The surface this nanobody covered on its target, a TonB C-terminal domain-containing protein from Sphingomonadales, was a patch of beta strands bordered by loops and helical segments. It offered aromatic side chains, prolines, exposed backbone and a scattering of charges.

Target sequence: MASALALASPAGNPGSWMSDNDYPAGALKRREEGTAGFQLLIGPKGRVARCTIMEPSGSTDLDAATCSMIVAHSKFRPATDESGQPSYNIYDGRLTWHLPGRSGPFRSKRPAPPGPTIELTVQKLPDGSREKMVWLIARYDATGQMAACEPSPTNSKEWKLASVACGQAKAIPAEIIKDNDGTPISLVRGISVLFKTAQ

Starting nanobody: EVQLVESGGGLVQPGRSLTLSCAASGFTVSSYTMGWYRQAPGKQRELVAAIYRAYIYYIDSVRGRFTISRDNAKNSIYLQMNSLRPEDTALYYCARTPSLMSNDDDYNYWGQGTQVTVSS

All binding effects and structures described here came from computational prediction, with nothing measured at the bench. Residues are numbered sequentially along each chain, without an antibody numbering scheme.

At the start, the binder's CDR2 loop lay against the target's Tyr91, Trp135 and N-terminal stretch, while CDR1 touched target Pro113 and CDR3 reached target Trp17, Phe38 and His98. Each candidate was built on the current lead, the best design so far, and compared with it.

The first candidate, Asn103Asp in CDR3, scored below the starting design. Asparagine had rested against the target's Gly15, whereas the similarly sized but negatively charged aspartate only grazed it. That small difference did not clearly explain the drop.

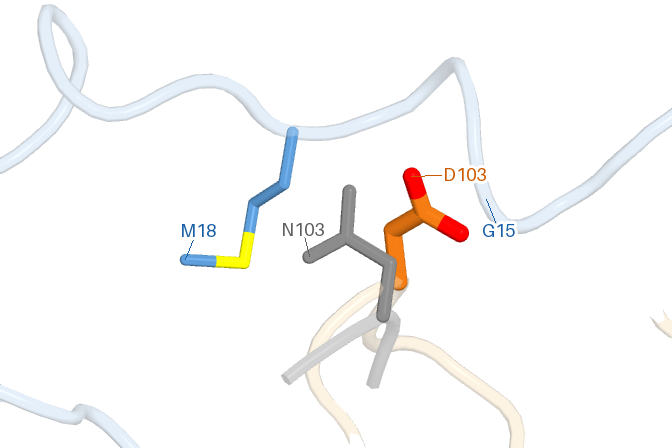
Asn103Asp beside target Gly15 and Met18, with the old side chain gray, the new one orange and target residues blue. Only one of the repeated predictions is pictured each time, with dashes for its possible hydrogen bonds; a bond that most other predictions lack is treated as absent in the text.

Ser31Tyr in CDR1 scored above the start and became the current lead. Both side chains touched the target's Pro113, but a ring offers more surface for packing, which may have helped. The binder's Pro98 also gained contact with target Thr96.

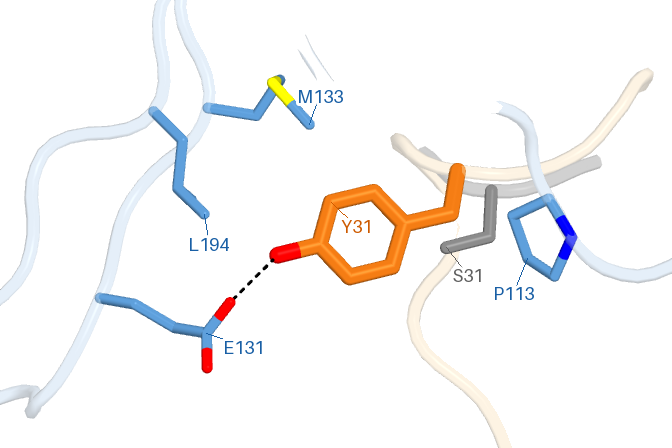
Ser31Tyr among target Pro113, Glu131, Met133 and Leu194.

In CDR2, Tyr57Met scored far below the current lead. Tyrosine had lain against the target's Pro10 and Pro14 and hydrogen-bonded to the backbone of its Gly12. With methionine, which has neither ring nor hydroxyl, the nanobody could not be placed reliably.

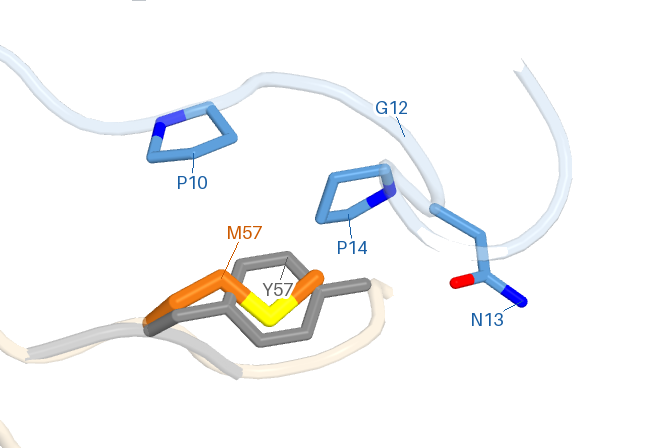
Tyr57Met laid onto the earlier pose, near target Pro10, Gly12 and Pro14.

Tyr31Val also landed far below the current lead. Valine still reached the target's Pro113, but the binder's Pro98 and Ser99 lost their packing against target Thr96 and Leu95. Touching the proline was apparently not enough, and the larger tyrosine may have helped seat the whole binder.

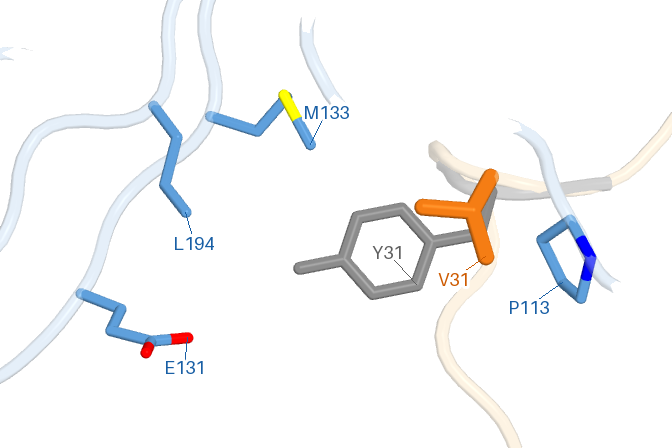
Tyr31Val beside target Pro113, Glu131 and Met133.

The CDR3 change Ser102Gly scored far below the current lead. Neither residue made much direct contact, yet the interface shifted. The binder's Tyr52 and Tyr55 gained contacts with target Tyr91 and Asn89, respectively, while Tyr55 lost its backbone partner at target Asp92. Binder Pro98 and Tyr107 also came away from target Thr96 and His98. Glycine's flexibility may have unsettled the loop.

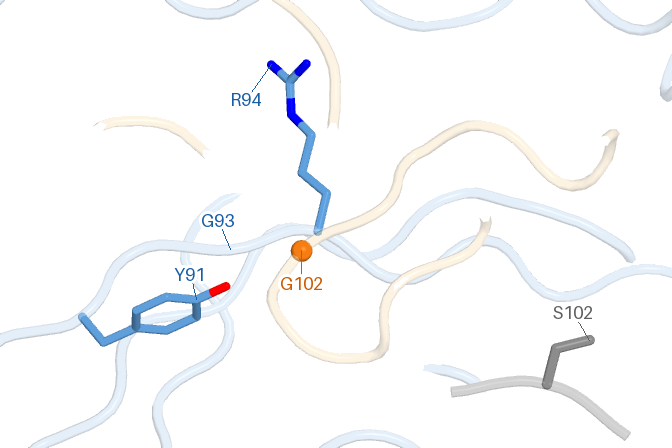
Ser102Gly near target Tyr91, Gly93 and Arg94, with the old binder laid onto the new pose.

Removing a hydroxyl in CDR2 with Tyr55Phe put the candidate below the current lead. The ring still sat against the target's Leu7 and Tyr91, and now Asp92, but the hydrogen bonds to the target backbone at Ile90 and Asp92 were gone. Packing alone seemed a poor substitute.

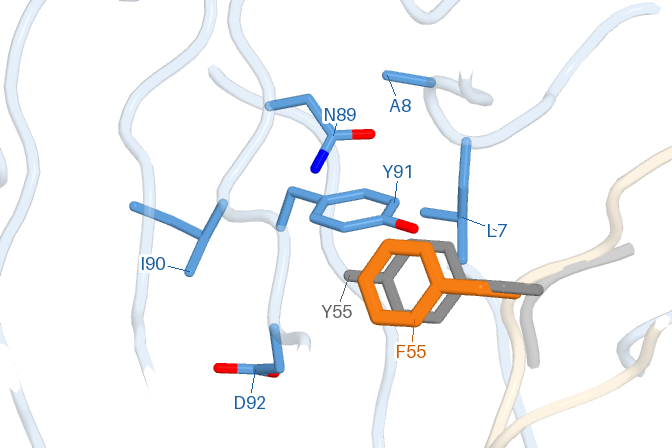
Tyr55Phe with target Leu7, Ile90, Tyr91 and Asp92.

At the same position, Tyr55Arg scored far below the current lead. No trustworthy arrangement of the complex emerged, leaving no new contacts to interpret. A long, positively charged side chain may have fitted badly where tyrosine had met the target strand.

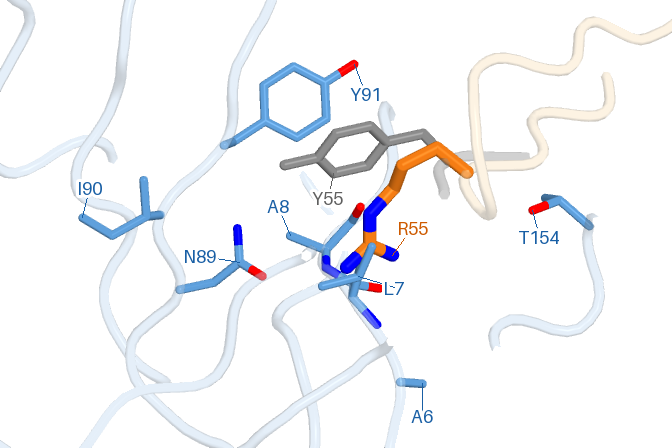
Tyr55Arg laid onto the earlier pose, near target Leu7, Asn89, Ile90 and Tyr91.

Tyr57Leu came in far below the current lead. Like methionine, leucine left the nanobody's placement uncertain. Together these results suggested that hydrophobicity was insufficient here, and that the target's Pro10, Gly12 and Pro14 favored tyrosine's flat ring, its hydroxyl, or both.

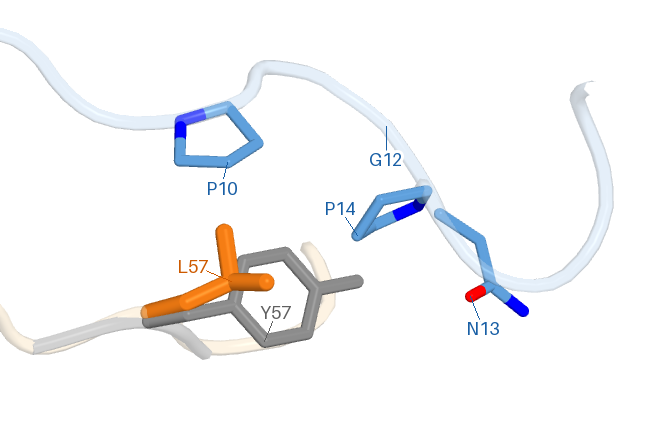
Tyr57Leu laid onto the earlier pose, beside target Pro10, Gly12, Asn13 and Pro14.

With Tyr52Glu in CDR2, the candidate scored above the current lead and replaced it, carrying Ser31Tyr+Tyr52Glu forward. Tyrosine had only skimmed the target, whereas glutamate, a good hydrogen-bond acceptor, bonded to its Tyr91. New hydrogen bonds also linked binder Arg53 and Arg70 to the target backbone at Asp92 and Thr154. Binder Tyr55 traded its bond to target Asp92 for one to Asn89, while binder Tyr31 and Pro98 left target Pro113 and Thr96. The new polar network plausibly outweighed the lost packing.

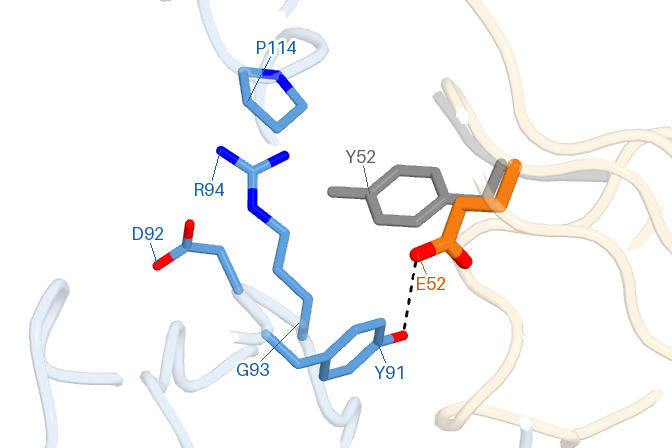
Tyr52Glu alongside target Tyr91, Asp92, Gly93 and Arg94.

Next door, Arg53Tyr scored about level with the current lead and was not kept. Tyrosine preserved the packing against target Trp135 and the main-chain hydrogen bond to target Thr154. It gave up arginine's bond to the target's Asp92 backbone but reached its Pro114, apparently an even trade.

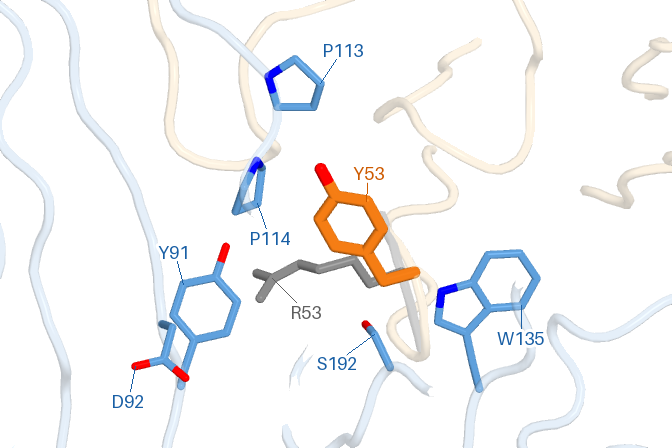
Arg53Tyr among target Asp92, Pro114 and Trp135.

Met101Glu in CDR3 fell below the current lead. Methionine had nestled among the target's Trp17, Phe38, Phe76 and Tyr91. Glutamate lost Phe76, and although it hydrogen-bonded to Tyr91, the binder's Glu52 stopped doing so. Placing a charge in this aromatic pocket probably carried a cost as well.

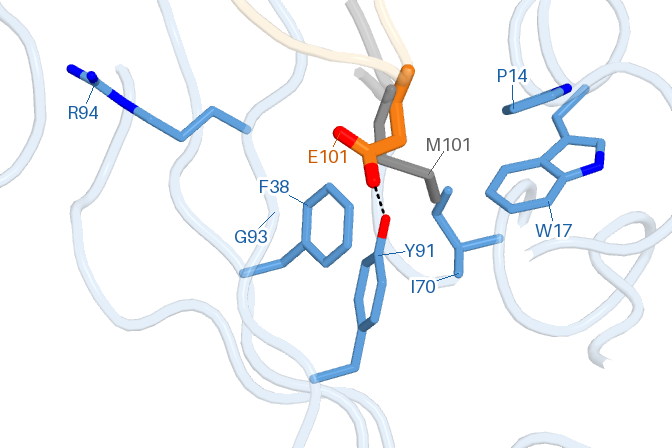
Met101Glu with target Trp17, Phe38 and Tyr91.

Tyr55Asn roughly tied the current lead, which stayed in place. Asparagine gave up tyrosine's contacts with target Leu7, Asn89 and Ile90, but still touched Tyr91 and hydrogen-bonded to the backbone of Asp92. Other contacts shifted both ways: binder Tyr31 regained target Pro113, for example, while binder Met101 lost target Tyr91. A bond to this strand's backbone seemed to matter more than a ring.

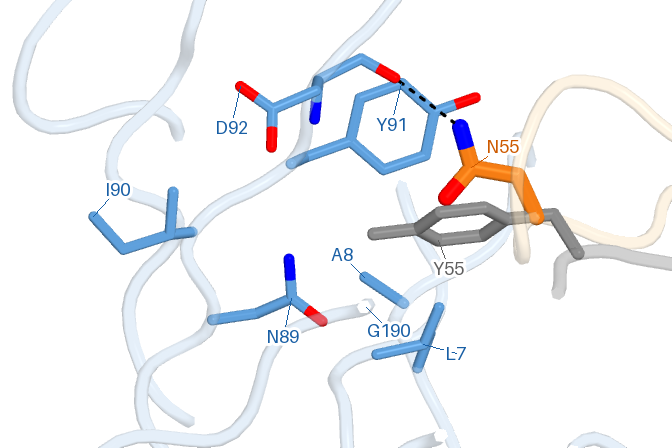
Tyr55Asn beside target Leu7, Ile90, Tyr91 and Asp92.

The candidate carrying Tyr55Pro scored below the current lead. Proline, whose side chain cannot hydrogen-bond, retained only the contact with target Leu7. Binder Arg53 lost its bond to target Asp92, binder Leu100 left target Pro10, and binder Ser99 shifted from target Arg94 toward Thr96. The result again pointed to the value of a polar link from position 55 to the strand.

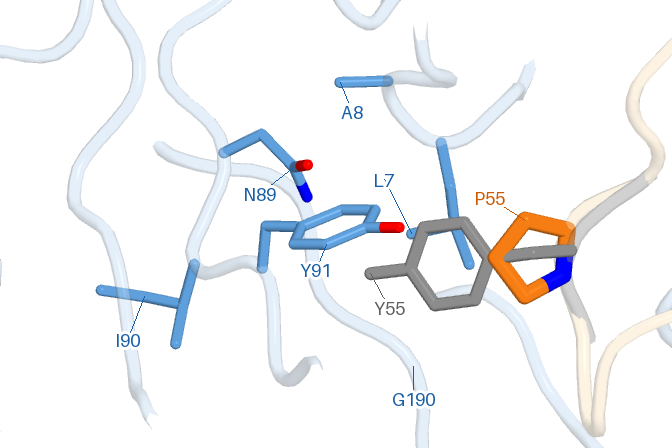
Tyr55Pro near target Leu7, Asn89, Ile90 and Tyr91.

In CDR3, Tyr107Glu scored on a par with the current lead and was not adopted. Tyrosine had leaned on the target's Thr96, His98 and Phe106. Of these, glutamate kept only His98, but it hydrogen-bonded there and formed a salt bridge with target Arg110. Polar contacts appeared to offset the missing aromatic surface.

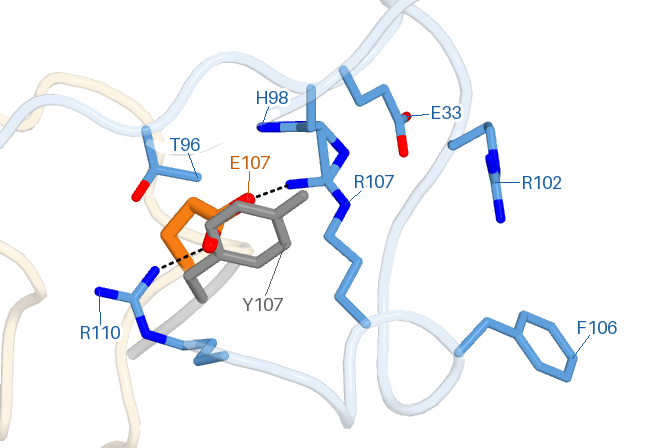
Tyr107Glu among target Thr96, His98, Phe106 and Arg110.

Ala54Gly, which removed a methyl group from CDR2, scored far below the current lead. Alanine had pressed against the target's Trp135 while its backbone hydrogen-bonded to target Ser152. Glycine hardly engaged either, and the binder's framework residues Arg70 and Asn72 lost bonds to the target's Thr154 backbone and Glu158. The methyl probably both filled space and steadied the loop.

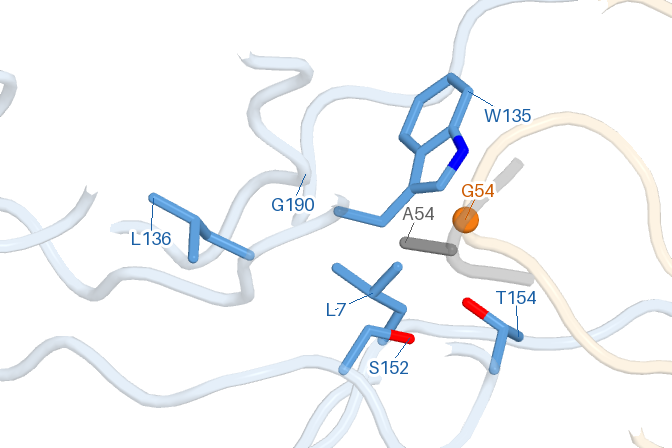
Ala54Gly beside target Trp135, Ser152 and Thr154.

Asn103Asp, now made on the Ser31Tyr+Tyr52Glu background, scored about even with the current lead and was not retained. Aspartate lost asparagine's contact with target Gly15 and found no lasting partner. Binder Tyr107 gained a hydrogen bond to target Ser108, while binder Tyr57 lost packing against target Gly12. This change had scored below the starting design, so its effect seemed to depend on the surrounding sequence.

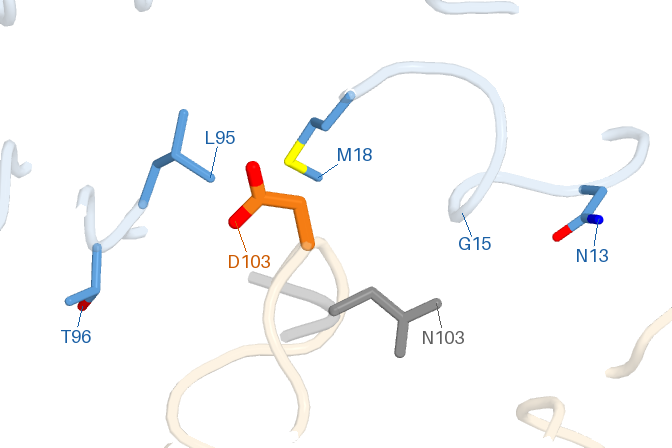
Asn103Asp near target Asn13, Gly15 and Met18.

The best design overall was Ser31Tyr+Tyr52Glu, which scored far above the start and had a confidently predicted interface. In that model, binder Tyr31 hydrogen-bonded to target Glu131 and rested on target Met133, while binder Glu52 bonded to target Tyr91.

Final nanobody: EVQLVESGGGLVQPGRSLTLSCAASGFTVSYYTMGWYRQAPGKQRELVAAIERAYIYYIDSVRGRFTISRDNAKNSIYLQMNSLRPEDTALYYCARTPSLMSNDDDYNYWGQGTQVTVSS

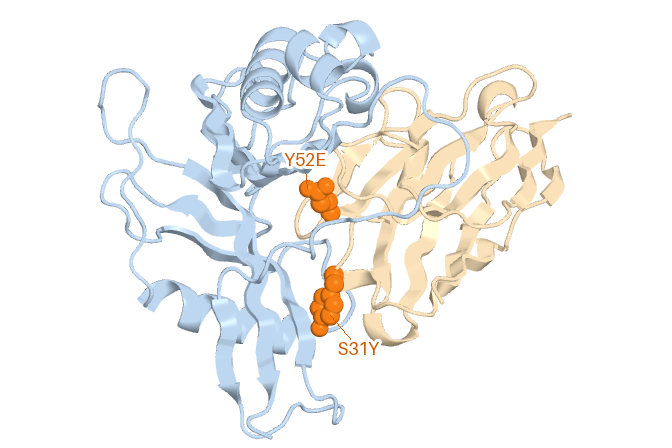
The whole final complex, with the target pale blue, the binder pale orange and the side chains changed by Ser31Tyr+Tyr52Glu as orange spheres.

Against this target, the predictions favored a binder anchored through CDR2. That meant glutamate at 52 to engage target Tyr91, alanine at 54 against target Trp135, and tyrosine at 57 across target Pro10 and Pro14. Position 55 did best with a neutral side chain able to hydrogen-bond to the target's strand backbone, either tyrosine or asparagine. Outside CDR2, the models preferred tyrosine at 31 and the uncharged methionine at 101 in the aromatic pocket. They allowed more freedom at 53, where arginine or tyrosine served, and at 107, where tyrosine or glutamate did.

The same predictions argued against glycine at binder positions 54 and 102, valine at 31, methionine or leucine at 57, glutamate at 101, and phenylalanine, proline or arginine at 55. Aspartate at 103 offered no predicted gain in either background.